A binder at this site on 2-dehydropantoate 2-reductase, from a Synergistaceae bacterium, faces a problem of mixed charge. The helices and loops here set glutamates and aspartates among arginines, with only a little exposed hydrophobic surface, so a side chain drawn to one neighbour may be repelled by the next. The structures are all models, and whether a change strengthens, weakens or preserves binding is decided by computation, not measurement.

The target sequence: MEDFFLRTGIEYDIPEDMITSLWKKFMMNTGLNQTSAILGFTYGMMQRSPSARALMRSAMEEAAAAAGAEGISLGTREIDDCFRIMDMLGAEGKTSMLQDIEARRLTEVEAFAGTVVDIADRHGLAVPVNRTYLRQIRAMEESF

The starting nanobody: EVQLVESGGGLVQAGGSLRLSCVASGIDVSSSRLAWYRQPPGNERDWVATILRDRTAYADSVKGRFTVSRDNAKNTLYLQMNSLEPEDTATYYCWDADNDIWGQGTLVTVSS

Numbering runs sequentially along each chain, not by an antibody scheme. In the starting model, the binder's Arg33 in CDR1 meets the target helix carrying Arg138, Glu141 and Glu142, while CDR2 gathers around the target's Leu106. From the binder's framework, Trp47 lies against the target's Glu108, Glu110 and Ala111, and Glu44 forms a salt bridge to its Arg122. Each candidate is made from, and compared with, the best design so far, the incumbent. All changes are in the binder.

Carrying arginine 55 to glycine, the binder is predicted to be greatly impaired relative to the starting design. This CDR2 arginine hydrogen-bonds to the backbone of the target's Arg104, despite their like charges, and rests against Leu106 and Phe144. Glycine can do neither job, and the candidate has no reliable docked position.

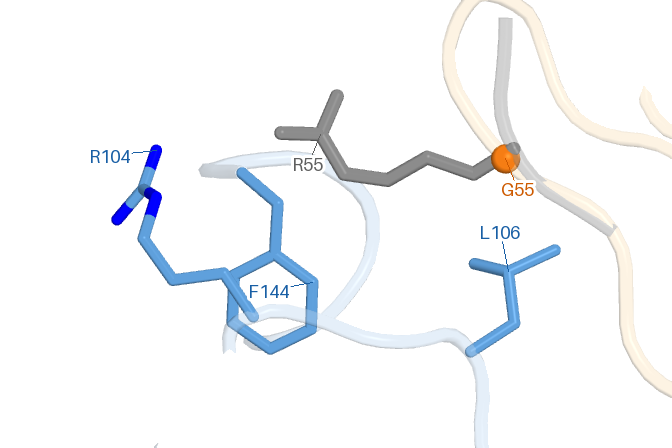
Arginine 55 to glycine, overlaid on the earlier pose, with the old side chain gray, the new residue orange and the target's Arg104, Leu106 and Phe144 blue. Only one of the repeated predictions is pictured each time, with dashes for its possible hydrogen bonds; the description keeps to bonds found in a majority of the models.

With isoleucine 51 to leucine and threonine 56 to methionine, computed affinity is far lower than the incumbent's. Both original CDR2 residues only graze the target's Leu106, so their contacts do not explain why the model becomes uncertain. Losing two beta-branched side chains might disturb the loop's shape.

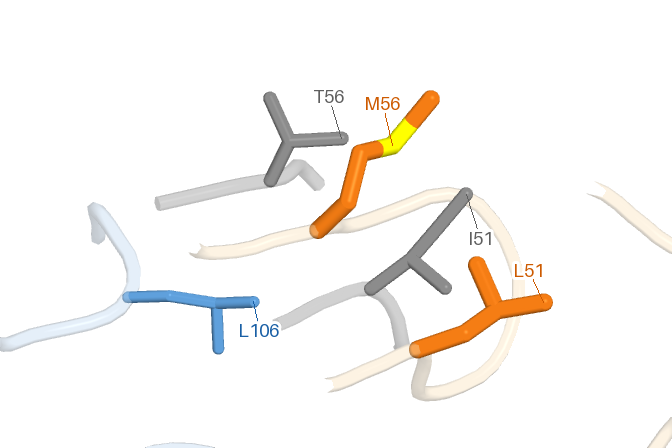
Isoleucine 51 to leucine and threonine 56 to methionine, with the target's Leu106.

Arginine 55 to tyrosine, together with tyrosine 58 to phenylalanine, sends predicted binding sharply down. No trustworthy complex emerges. A tyrosine ring could in principle cover the target's Leu106 and Phe144, but may lack arginine's flexible reach to the Arg104 backbone. The binder's Tyr58 only brushes the target's Glu108, though its share of the loss cannot be separated.

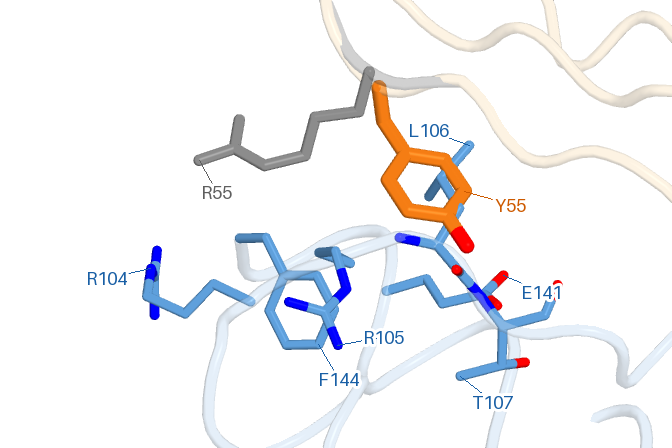
Arginine 55 to tyrosine, overlaid on the earlier pose near the target's Arg104, Leu106 and Phe144.

The tryptophan 95 to phenylalanine variant looks, in the model, like a better binder than the incumbent. This CDR3 position sits at the fringe of the interface, where tryptophan skims the target's Glu110 and Arg138 and phenylalanine skims only Arg138. It gains no contact that accounts for the improvement; perhaps the smaller ring lets its neighbours settle. Phe95 is carried forward.

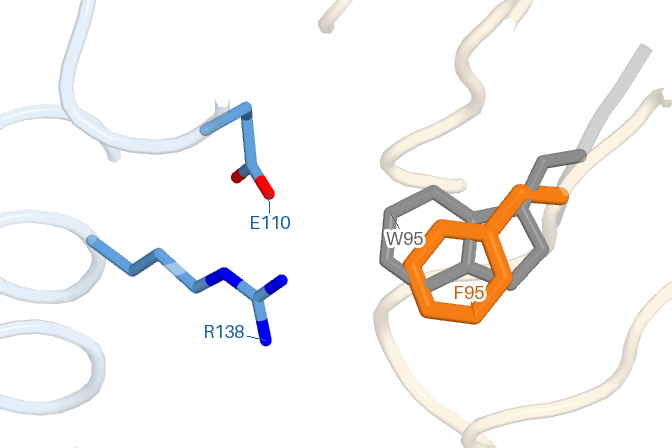
Tryptophan 95 to phenylalanine, with the target's Glu110 and Arg138.

If arginine 55 to threonine is tested, it should come out far behind the new incumbent. The arginine now hydrogen-bonds to the backbones of both Arg104 and Phe144 on the target, while still lying against Leu106 and Phe144. Threonine can donate a hydrogen bond but is probably too short to span this gap, and its complex cannot be placed with confidence.

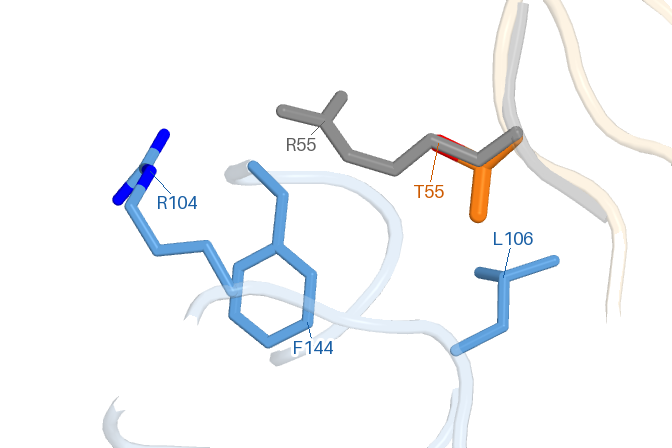
Arginine 55 to threonine, overlaid on the earlier pose beside the target's Arg104, Leu106 and Phe144.

Combining leucine 52 to phenylalanine with arginine 53 to asparagine is predicted to hurt binding badly. In CDR2, Leu52 fits against the target's Leu106 and Glu142, and Arg53 hydrogen-bonds to the Glu142 backbone. A ring may fit that space poorly, and asparagine is short and uncharged; either could explain the lack of a dependable pose.

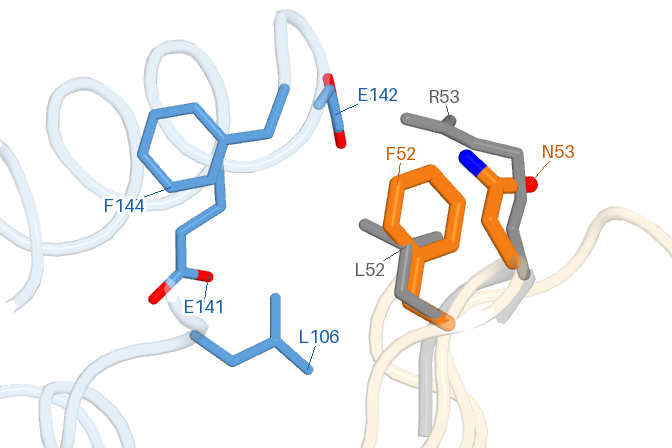
Leucine 52 to phenylalanine and arginine 53 to asparagine, overlaid on the earlier pose with the target's Leu106, Glu141, Glu142 and Phe144.

Carrying arginine 33 to serine and leucine 52 to phenylalanine, the binder is expected to be much weaker. Arg33 forms salt bridges with the target's Glu141 and Glu142, and lies along Arg138 while hydrogen-bonding to its backbone. Serine has neither the charge nor the length for this. The docking becomes uncertain, though the ring at 52 may contribute.

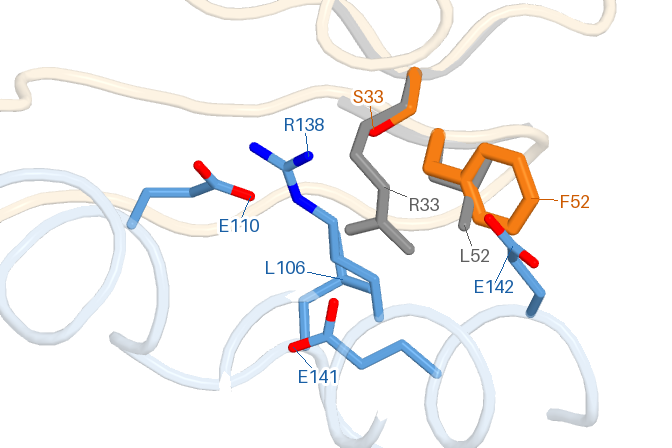
Arginine 33 to serine and leucine 52 to phenylalanine, overlaid on the earlier pose with the target's Leu106, Arg138, Glu141 and Glu142.

For leucine 52 to isoleucine with phenylalanine 95 to leucine, modelled affinity is much lower. Isoleucine branches closer to the backbone than leucine, which might spoil the fit against the target's Leu106 and Glu142. Position 95 also gives up a ring that lightly touches Arg138, and with no credible pose the two effects cannot be untangled.

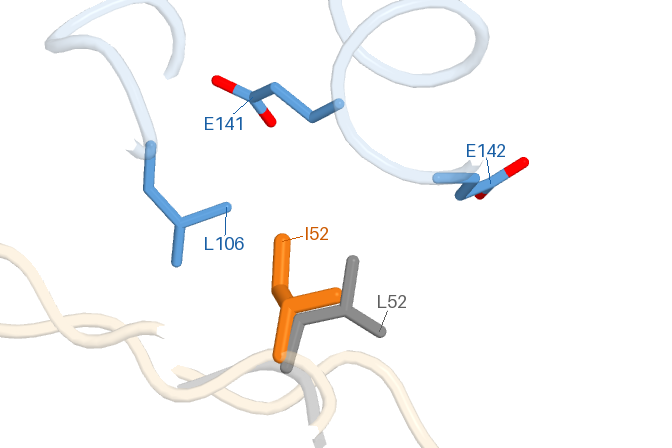
Leucine 52 to isoleucine, overlaid on the earlier pose beside the target's Leu106, Glu141 and Glu142.

Arginine 53 to histidine takes predicted binding a long way down. The model no longer settles on a convincing complex. Histidine is shorter and mostly neutral, so it probably serves poorly where arginine reaches the Glu142 backbone and brings positive charge to an acidic part of the target.

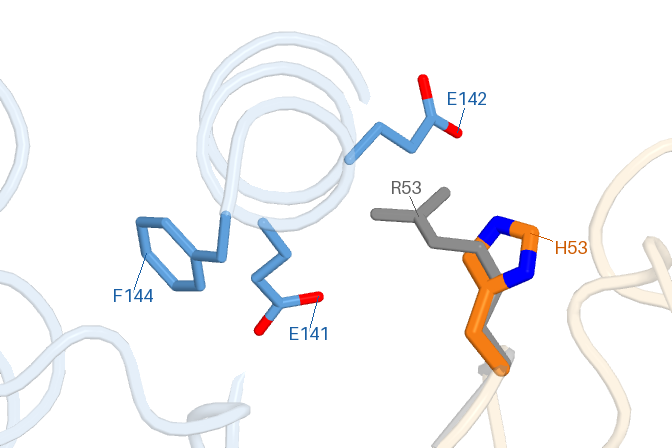
Arginine 53 to histidine, overlaid on the earlier pose near the target's Glu141, Glu142 and Phe144.

Arginine 55 to glycine, now on the Phe95 background, looks computationally like a far worse binder. The side chain that links the target's Arg104, Leu106 and Phe144 is gone, and the pose is again unreliable. The gain at 95 evidently does not compensate.

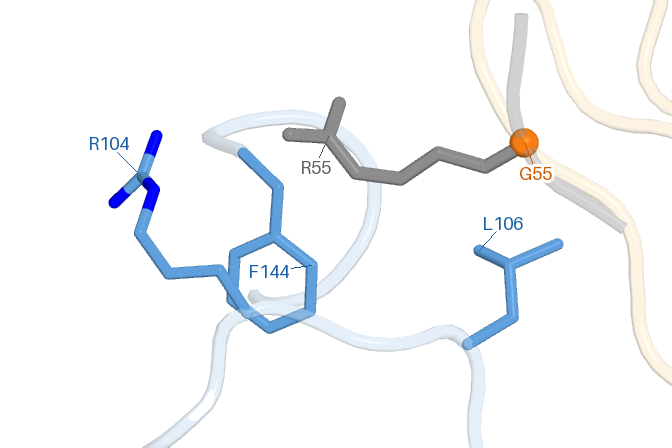
Arginine 55 to glycine in the Phe95 design, overlaid on the earlier pose with the target's Arg104, Leu106 and Phe144.

A candidate with arginine 33 to glycine and tyrosine 58 to phenylalanine should finish far behind the incumbent. Glycine forfeits the salt bridges to the target's Glu141 and Glu142 and the hold on Arg138. That seems a likelier cause of the uncertain docking than a hydroxyl lost near Glu108, but the pair does not prove it.

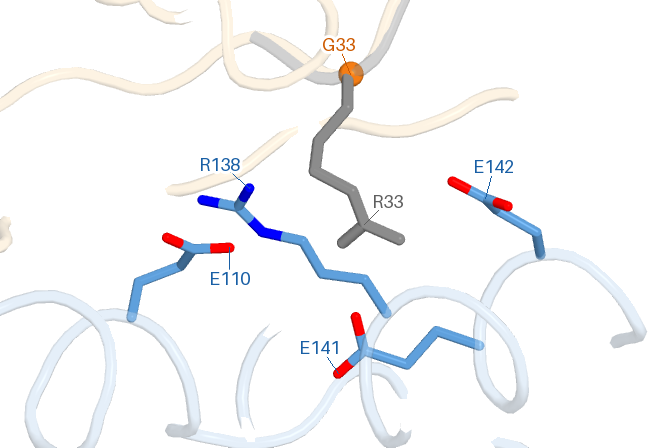
Arginine 33 to glycine, overlaid on the earlier pose with the target's Glu110, Arg138, Glu141 and Glu142.

Arginine 53 to glycine, paired with alanine 97 to serine, is predicted to hurt binding. A complex is still modelled, in a shifted position. Gly53 loses the hydrogen bond to the target's Glu142 and makes no lasting contact, while Ser97 in CDR3 adds only a glancing touch on Glu110 to alanine's on Arg138. Why this costs less than histidine at 53 is unclear.

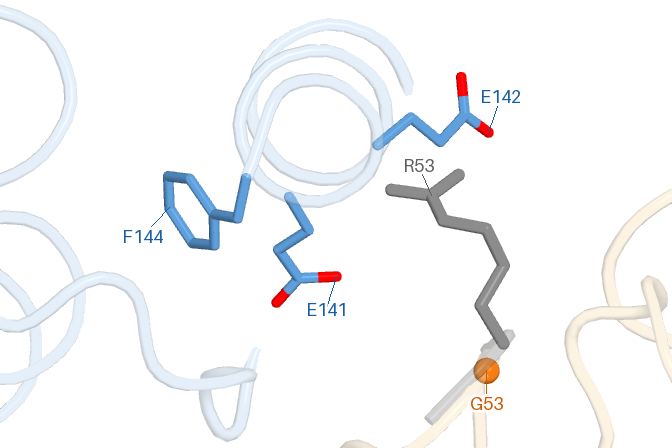
Arginine 53 to glycine, with the target's Glu141, Glu142 and Phe144.

Carrying arginine 53 to tyrosine and alanine 57 to proline, the binder is severely impaired in the prediction. Tyrosine replaces the charged donor to the target's Glu142 backbone with a neutral ring. Ala57 sits against Leu106, and proline there removes a backbone NH and could distort CDR2. Either might be why no secure pose is found.

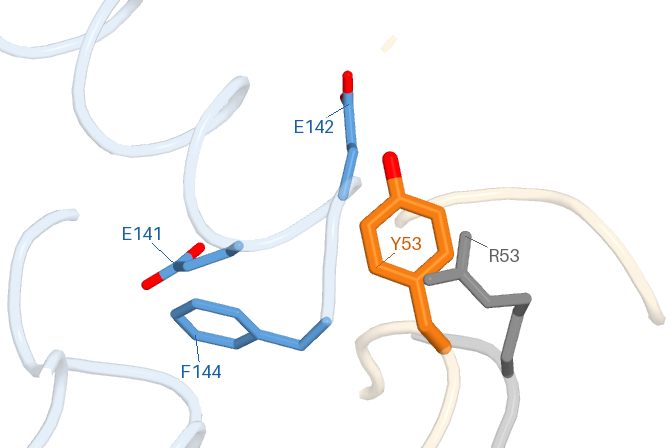
Arginine 53 to tyrosine, overlaid on the earlier pose beside the target's Glu141, Glu142 and Phe144.

With arginine 33 to histidine, computed affinity is far lower. This change stands alone, so the loss of a well-defined complex traces to position 33. A short, largely uncharged ring presumably cannot bridge the target's Glu141 and Glu142 while reaching the Arg138 backbone.

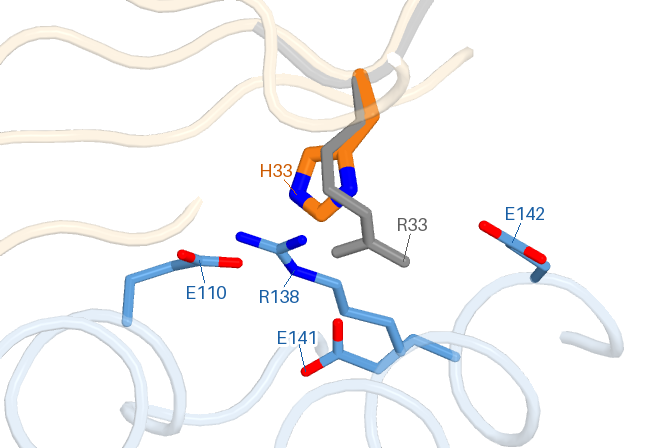
Arginine 33 to histidine, overlaid on the earlier pose with the target's Glu110, Arg138, Glu141 and Glu142.

Arginine 33 to lysine brings predicted binding steeply down. Lysine keeps the charge and much of the length, yet yields no reliable pose. The site seems to need the guanidinium group itself, whose flat array of donors can engage the target's glutamates and the Arg138 backbone together.

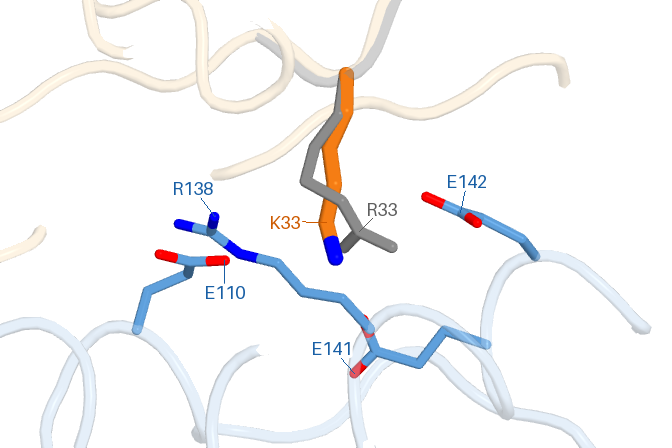
Arginine 33 to lysine, overlaid on the earlier pose with the target's Glu110, Arg138, Glu141 and Glu142.

The variant with arginine 33 to lysine and arginine 53 to histidine looks like a much poorer binder in the model. It replaces both arginines that engage the target's Glu142, and its docking is as doubtful as each separate change would suggest.

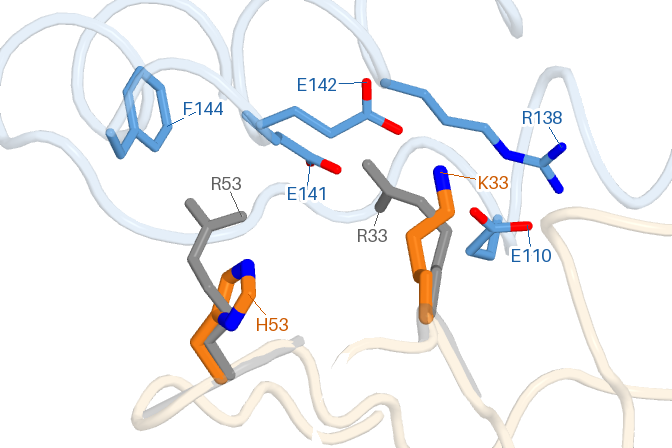
Arginine 33 to lysine and arginine 53 to histidine, overlaid on the earlier pose with the target's Arg138, Glu141, Glu142 and Phe144.

If threonine 56 to valine and phenylalanine 95 to lysine are tested together, they should come out ahead of the incumbent. Valine keeps threonine's branched shape and its light touch on the target's Leu106. Lys95 puts a positive charge near Arg138, the pose shifts, and a salt bridge from the binder's Arg45 to the target's Asp118 is lost. These contacts do not explain the gain, and neither change can claim it alone. Both are carried forward.

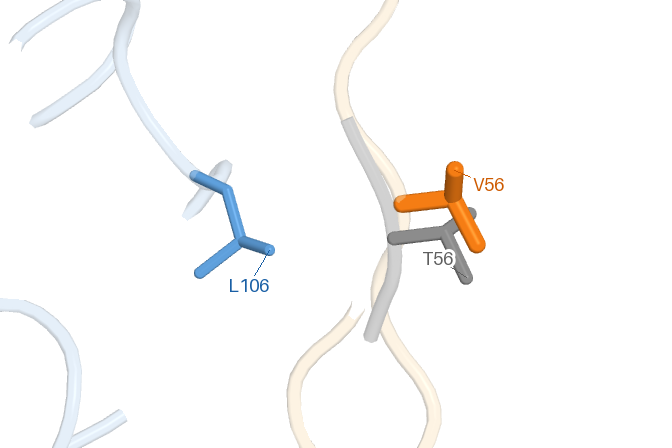
Threonine 56 to valine, with the target's Leu106.

Leucine 52 to glycine with arginine 53 to asparagine is predicted to hurt binding heavily. Gly52 retains only a trace of contact with the target's Leu106 and none with Glu142. Asn53 merely grazes Glu141 and Glu142, without the backbone hydrogen bond. The likely cost is this combined loss of packing and polar anchoring.

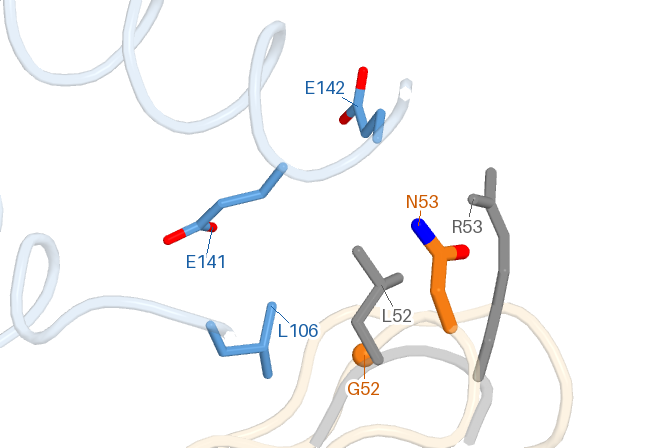
Leucine 52 to glycine and arginine 53 to asparagine, with the target's Leu106, Glu141 and Glu142.

The best design overall therefore carries threonine 56 to valine and tryptophan 95 to lysine, the latter by way of phenylalanine. It is predicted to bind far better than the start, with a confidently modelled interface. The binder's Thr50 now lies against the target's Glu110 instead of Leu106, and the backbone of its Ala97 hydrogen-bonds to Arg138.

The resulting sequence: EVQLVESGGGLVQAGGSLRLSCVASGIDVSSSRLAWYRQPPGNERDWVATILRDRVAYADSVKGRFTVSRDNAKNTLYLQMNSLEPEDTATYYCKDADNDIWGQGTLVTVSS

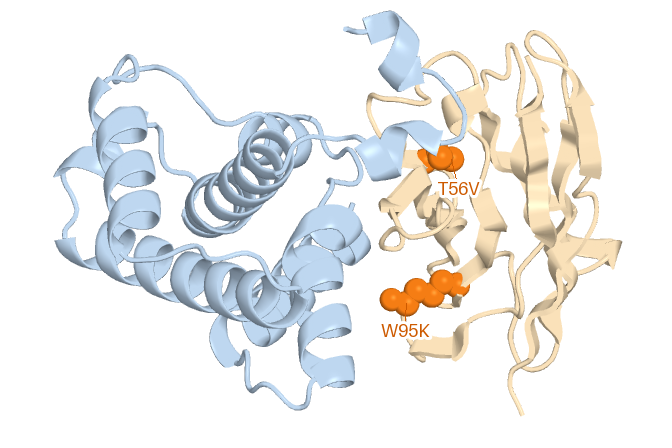
The final complex, with the target pale blue, the binder pale orange and the side chains that differ from the start as orange spheres.

For this target, the predictions favor three binder arginines: Arg33 for Glu141, Glu142 and the Arg138 backbone, Arg53 for the Glu142 backbone, and Arg55 for the Arg104 backbone and the surface of Leu106 and Phe144. They also favor keeping Leu52 and Ala57 against the target's Leu106, although neither is changed alone. The binder's Trp47 and Glu44 keep their contacts but go untested.

The predicted gains come at the margins, with phenylalanine at 95, or lysine there alongside valine at 56. What to avoid is replacing the arginines, even with lysine at 33, or removing one merely because a target arginine is nearby. In these models, reach and hydrogen-bond geometry appear to matter more than a simple matching of charges.